The starting design is a nanobody directed at ribonuclease VapC from an Actinomycetes bacterium. Every structure and outcome described here reflects how a computational prediction sees the interface, and none comes from a laboratory measurement.

The target sequence, which may be one domain of the protein: MLESVLLDSSAVIAFYNSGDKHHKKIVADISQTSAKFLISTITLTESMVAAFKVSEKESERMLQELTRGFEPFIEVTSQIAMAAAKLRAKTGLATPDAIISASASATGAMLWTFDKALAKAHNGSRLIGS

The starting nanobody: QVQLVESGGGSVQAGGSLRLSCAASGYINSIFYMAWFRQAPGKGDERVAVIFIGPGAPNYADSVKGRFTISQDNAKNTVYLQMNSLKPEDTALYYCASYAKRGGYRNIYNWGQGTQVTVSS

Residues are numbered sequentially along each chain, without an antibody scheme. The binder's Phe32 in CDR1 and Phe52, Pro55 and Ala57 in CDR2 cover a largely hydrophobic helical patch that includes the target's Phe15, Tyr16, Val27 and Ile30. Beside it, binder Arg47 and Asn59 hydrogen-bond to target Ser31. CDR3 reaches the target's Leu2 and the strand carrying Lys36 and Phe37. This nanobody is the current lead at the outset, and each design is built on and compared with the lead of the moment.

What does G54F do to a CDR2 glycine that only grazes the target's Glu65?

The replacement is computed to be unfavorable, and the current lead stays. The design has no reliably predicted placement, so its contacts cannot be read. A bulky ring may fit poorly beside an acidic side chain, or the loop may need glycine's backbone freedom.

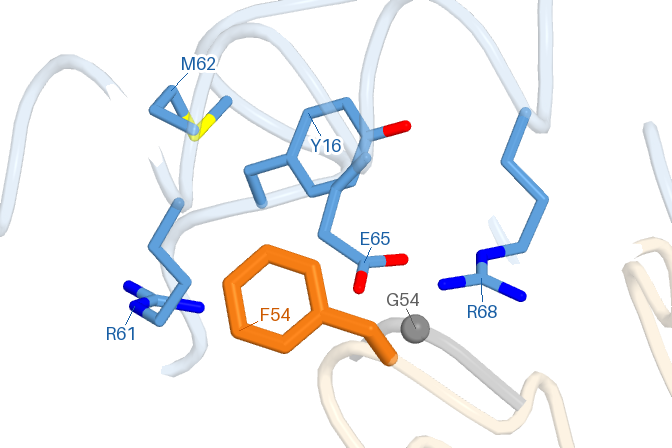
G54F is shown with the old residue in gray, the new one in orange and target residues, including Tyr16, Glu65 and Arg68, in blue. Only one of the repeated predictions is pictured each time, with dashes for its possible hydrogen bonds; the discussion ignores those that don't recur across predictions.

How does F52W/Y109I fare, given that binder Phe52 lies against target Phe15, Val27, Ile30 and Ser31, while Tyr109 in CDR3 brushes target Ser34?

The modelled interface deteriorates sharply, and neither replacement is kept. No dependable binding arrangement emerges. Tryptophan could crowd the hydrophobic patch, but this design alone cannot separate that from the loss of the tyrosine.

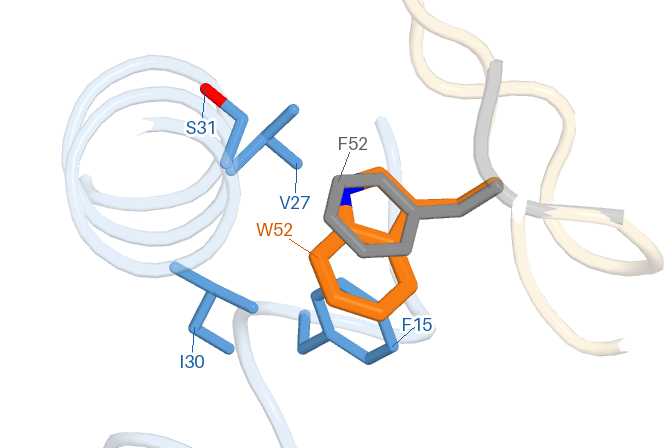
F52W is laid onto the earlier design's pose, beside target Phe15, Val27, Ile30 and Ser31.

What follows from Y99H, at a CDR3 tyrosine in faint contact with target Ala35?

It is expected to reduce affinity greatly, so Tyr99 remains. The binder's position becomes uncertain, and the faint original contact does not explain so large an effect. Histidine is shorter and lacks the phenolic hydroxyl, either of which might matter.

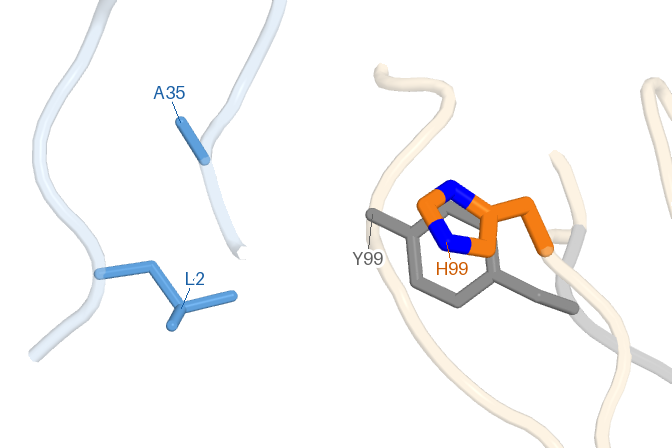
Y99H appears with target Leu2 and Ala35.

Binder Asn59 in CDR2 rests on target Ala28 and hydrogen-bonds to Ser31, so what happens with N59G?

This design is computed to be strongly unfavorable and is set aside. The prediction cannot place it with confidence. Glycine has no side chain to make those contacts and also loosens the backbone, and both effects probably contribute.

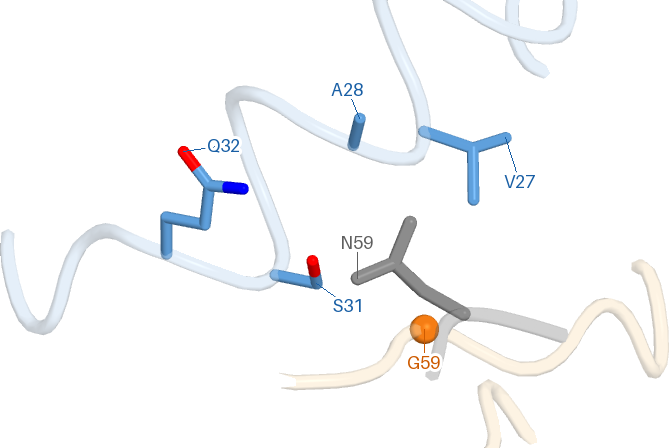
N59G is shown near target Val27, Ala28, Ser31 and Gln32.

What about F52W alone, at the ring that meets target Phe15, Val27, Ile30 and Ser31?

The modelled interface again deteriorates severely, and Phe52 is retained. With no trustworthy pose here either, tryptophan is enough to do the damage without Y109I. The likely lesson is that this patch selects for shape, and extra aromatic surface cannot make up for a poorer fit.

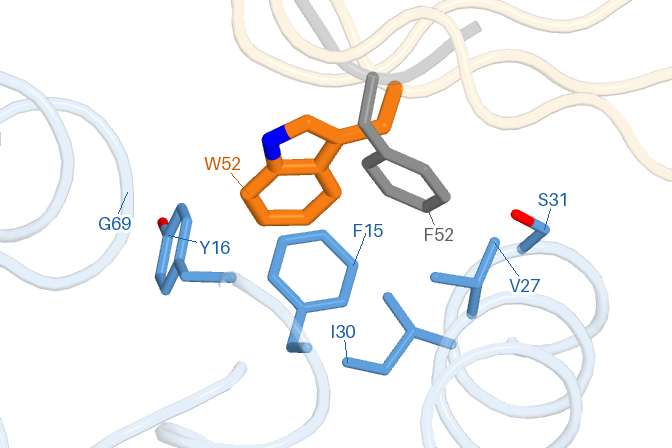
F52W is drawn among target residues including Phe15, Val27, Ile30 and Ser31.

What is the effect of Y105F, where the CDR3 tyrosine leans on target Lys36?

A large reduction in affinity is expected, and the current lead is unchanged. Although only a hydroxyl is removed, the complex is no longer predicted reliably. That group may support the loop or suit its polar surroundings, but the starting contacts show no hydrogen bond from it to the target.

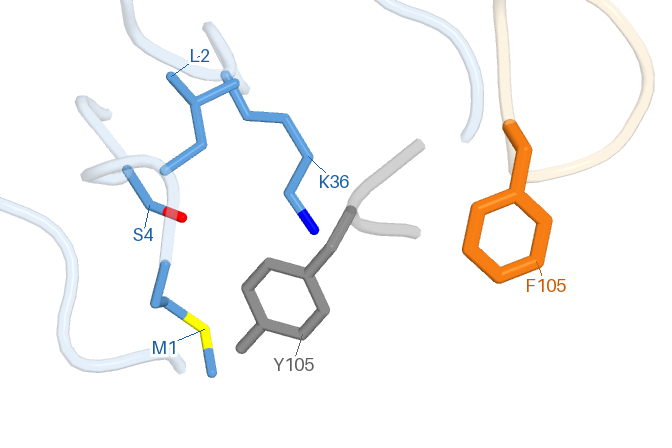
Y105F is overlaid on the earlier design's pose, with target Met1, Leu2, Ser4 and Lys36.

How does F32V/A57E turn out, when binder Phe32 contacts target Phe15, Ile30 and Gly69, and binder Ala57 touches target Val27?

The pair is computed to be highly unfavorable and is dropped. There is no secure pose to inspect. Valine shrinks a hydrophobic contact, while glutamate brings a charge to a nonpolar surface, so either or both could be responsible.

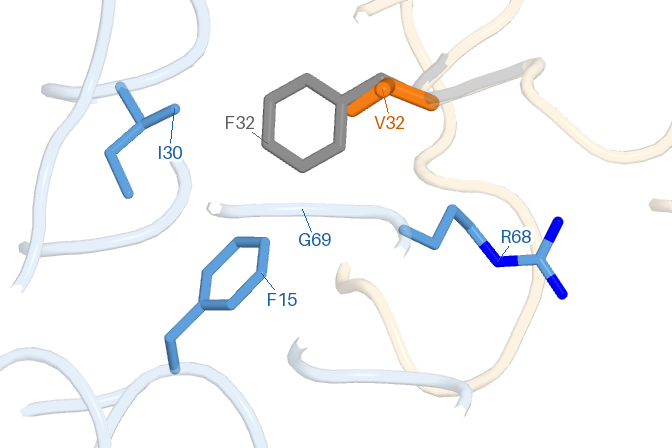
F32V is placed on the earlier design's pose, near target Phe15, Ile30, Arg68 and Gly69.

What comes of N29L, at a CDR1 asparagine whose backbone hydrogen-bonds to target Arg68?

The modelled interface deteriorates greatly, so leucine is not adopted. The binding mode is left unresolved. A backbone bond need not depend on the side chain, so the contacts give no clear explanation, though a greasy residue may be poorly suited to this part of the loop.

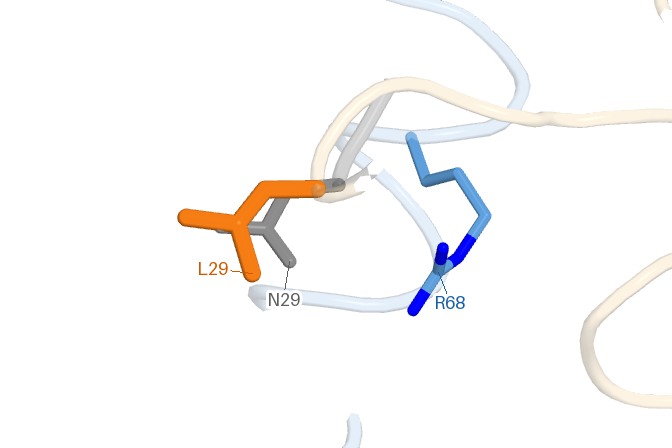
N29L is superimposed on the earlier design's pose, next to target Arg68.

What does Y105K do in place of the binder ring that lies along target Lys36?

It is expected to reduce affinity steeply, and the tyrosine stays. No convincing placement is found. Repulsion between the lysines is possible, but uncharged phenylalanine also fares badly, which suggests that the starting design depends on tyrosine's ring and hydroxyl together.

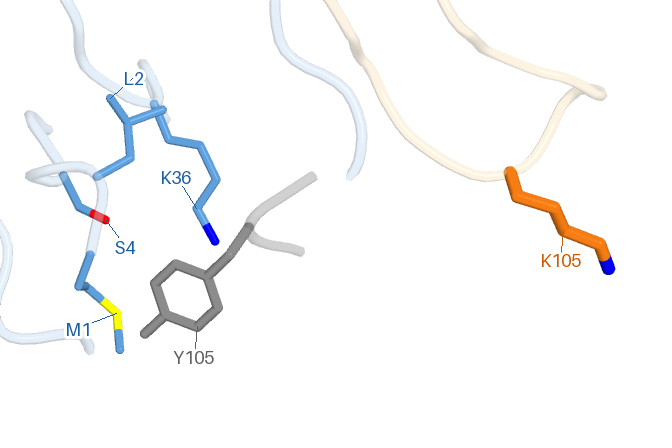
Y105K is laid onto the earlier design's pose, with target Met1, Leu2, Ser4 and Lys36.

How does F52L affect the CDR2 position facing target Phe15, Val27, Ile30 and Ser31?

Leucine is computed to be very unfavorable and is not carried forward. Its contacts are too uncertain to describe. Since a larger aromatic and a smaller aliphatic residue both do poorly, the site appears to prefer the particular size and flatness of phenylalanine.

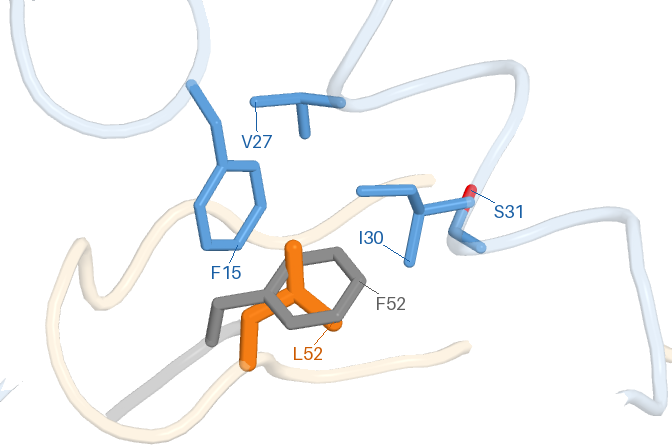
F52L is shown facing target Phe15, Val27, Ile30 and Ser31.

What results from N29S/A57I, which replaces the asparagine bonded through its backbone to target Arg68 and the alanine touching target Val27?

The modelled interface improves, and this design becomes the current lead. Binder Ile57 reaches target Phe15 and Tyr16 as well as Val27, while Ser29 has no lasting contact with the target. Binder Tyr33 gains a hydrogen bond to the backbone of target Ser31, and binder Arg47 engages that serine more fully. In exchange, binder Phe32 and Pro55 leave target Phe15, and binder Asn59 leaves target Ala28. Better filling of the hydrophobic patch by isoleucine is a plausible cause, although neither replacement is tested alone.

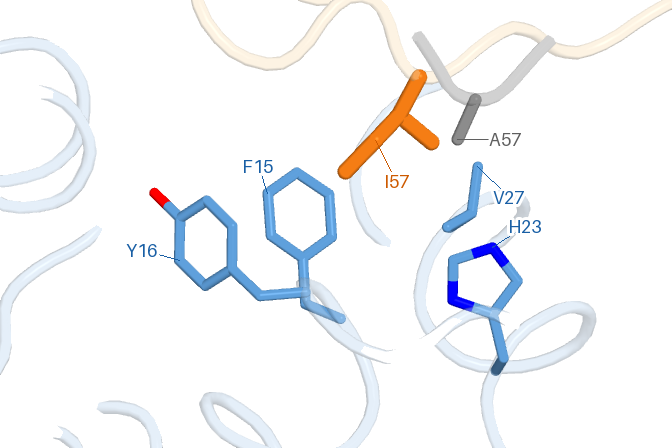
A57I appears with target Phe15, Tyr16, His23 and Val27.

What happens with I108P, at a CDR3 isoleucine that makes no consistent contact with the target?

The replacement is expected to enhance affinity greatly, and it joins N29S/A57I in the current lead. Pro108 only skims target Ser34, while binder Phe32 gains contact with target Phe70. These modest changes hardly account for the size of the effect. Proline restricts the backbone, so it may hold CDR3 in a shape that suits the target.

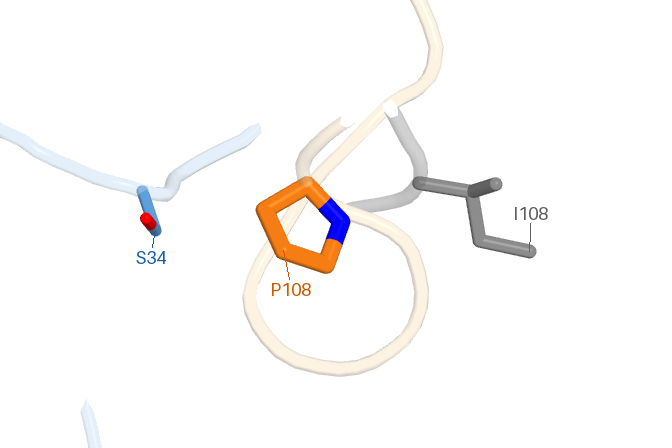
I108P is shown beside target Ser34.

Binder Tyr33 now rests on target Ser31 and hydrogen-bonds to its backbone, and binder Phe52 still covers target Phe15, Val27, Ile30 and Ser31, so how does Y33F/F52L fare?

The combination is computed to be strongly unfavorable, leaving the current lead in place. The prediction settles on no reliable arrangement. Phenylalanine lacks the hydroxyl for Tyr33's bond, but F52L alone is already very damaging in the starting design, so the cost of Y33F is unknown.

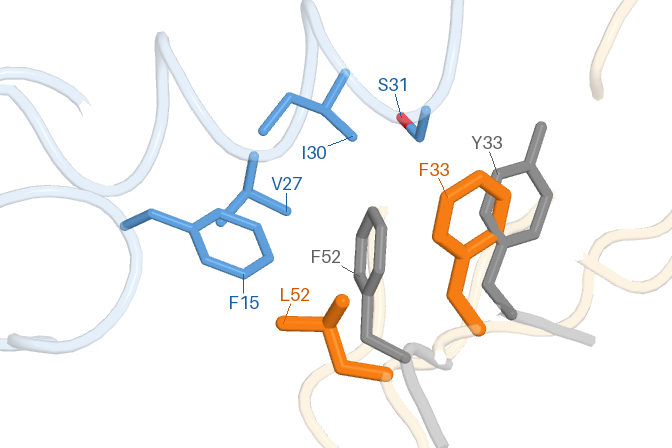
Y33F/F52L is drawn with target Phe15, Val27, Ile30 and Ser31.

What does K101N do to the CDR3 lysine, which in the current lead hydrogen-bonds to the backbone of target Arg68?

It is computed to be favorable and is carried into the current lead. Asn101 hydrogen-bonds to the backbones of target Phe37 and Gly69 and lies against Phe37, as the lysine does in the starting design. Binder Pro108 also gains contact with target Leu2, while binder Phe52 loses target Val27. A short amide can both donate and accept hydrogen bonds, and it probably holds these backbone groups with less loss of freedom than a long lysine.

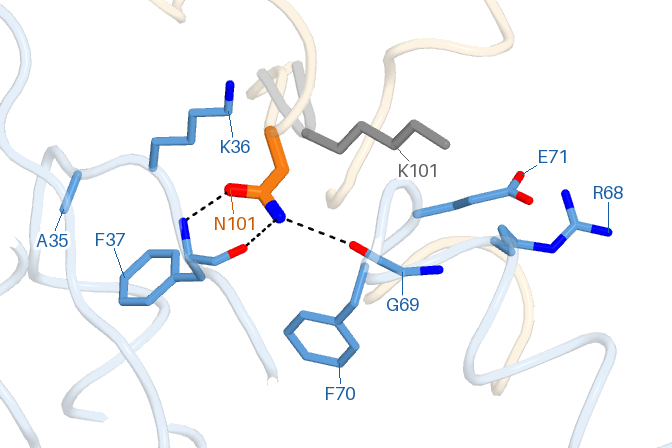
K101N is shown among target residues including Phe37, Arg68 and Gly69.

What is the effect of G103I, at a CDR3 glycine whose backbone hydrogen-bonds to target Lys36?

The modelled interface deteriorates badly, and glycine is kept. Ile103 finds hydrophobic contact with target Leu38 and Pro72, but the bond to Lys36 disappears. Binder Tyr33 also loses its hold on target Ser31, and binder Arg47 loses a hydrogen bond there. The branched side chain seems to disturb the loop's fit, with effects that spread across the interface.

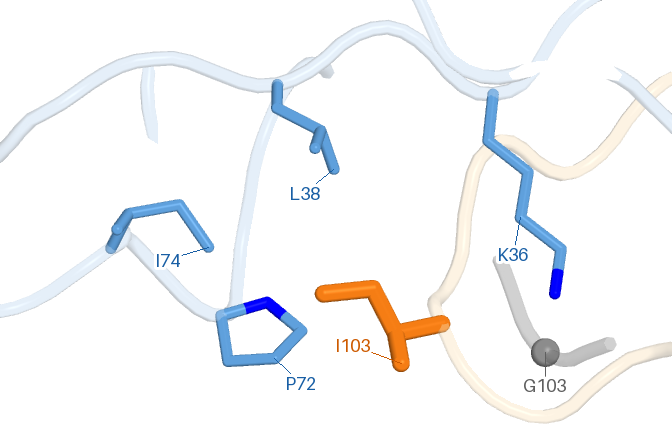
G103I appears with target Lys36, Leu38, Pro72 and Ile74.

How does Y99F turn out, now that binder Tyr99 sits against target Ser34 and hydrogen-bonds to the backbone of Ala35?

It is expected to reduce affinity and is not retained. Phe99 touches target Leu2 instead, and binder Tyr33 and Arg47 give up some of their contact with target Ser31. Both phenylalanine and histidine lack tyrosine's hydroxyl, so their results together suggest that this group helps to position the binder.

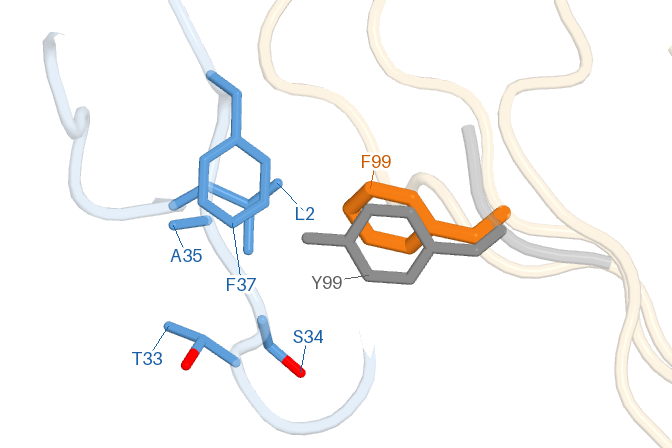
Y99F is shown near target residues including Leu2, Ser34 and Ala35.

What follows from Y33Q/P55V, where binder Tyr33 touches target Ser31 and bonds to its backbone, and binder Pro55 rests on target Tyr16 and Glu65?

The design is computed to be highly unfavorable, and the current lead stands. Gln33 scarcely reaches Ser31, while Val55 keeps proline's contacts and adds a hydrogen bond from its backbone to Glu65. The binder shifts, bringing its Phe52, Arg102 and Asn107 to target Val27, Leu2 and Ser34, respectively. Meanwhile, binder Phe32 leaves target Phe70 and binder Arg47 loosens on target Ser31. Weaker anchoring at that serine may outweigh the gains, though the two replacements cannot be judged separately.

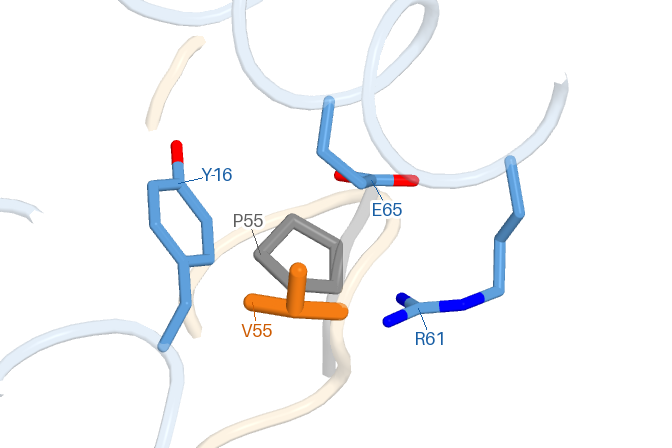
P55V is drawn with target Tyr16, Arg61 and Glu65.

Which design is the best overall?

It carries N29S/A57I/K101N/I108P, a set expected to enhance affinity greatly over the start, and its interface is predicted with confidence.

Its sequence: QVQLVESGGGSVQAGGSLRLSCAASGYISSIFYMAWFRQAPGKGDERVAVIFIGPGIPNYADSVKGRFTISQDNAKNTVYLQMNSLKPEDTALYYCASYANRGGYRNPYNWGQGTQVTVSS

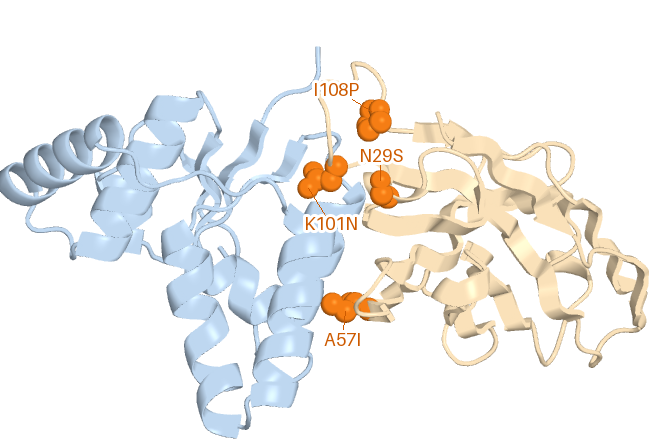
The whole final complex shows the target in pale blue and the binder in pale orange, with the side chains that differ from the start as orange spheres.

What does this target want from a binder?

The predictions favor closely fitted hydrophobic side chains on the target's helices. Binder Phe32 meets target Ile30, Phe37, Gly69 and Phe70, and binder Phe52 meets target Phe15, Ile30 and Ser31. Binder Ile57 spans target Phe15, Tyr16, His23 and Val27, with binder Pro55 and Asn59 alongside. The evidence is most direct at position 52, where neither tryptophan nor leucine can stand in for phenylalanine.

Around this core, they favor polar groups that reach the target's backbone: binder Tyr33 and Arg47 at target Ser31, Tyr99 at target Ala35, a short amide at 101 for target Phe37 and Gly69, and Arg102 at target Thr67. CDR3 does best with glycine at 103, bonding to target Lys36, and proline at 108, beside target Leu2.

The predictions argue against adding bulk at binder Gly54 or Gly103, removing the side chain of Asn59, placing leucine at 29, or trading away Tyr99 or Tyr105. A smaller residue at 32, a charge at 57 and the loss of Tyr33 are also suspect, though each is seen only in a pair. New contacts are not favored when they come at the expense of the hydrogen bonds around target Ser31.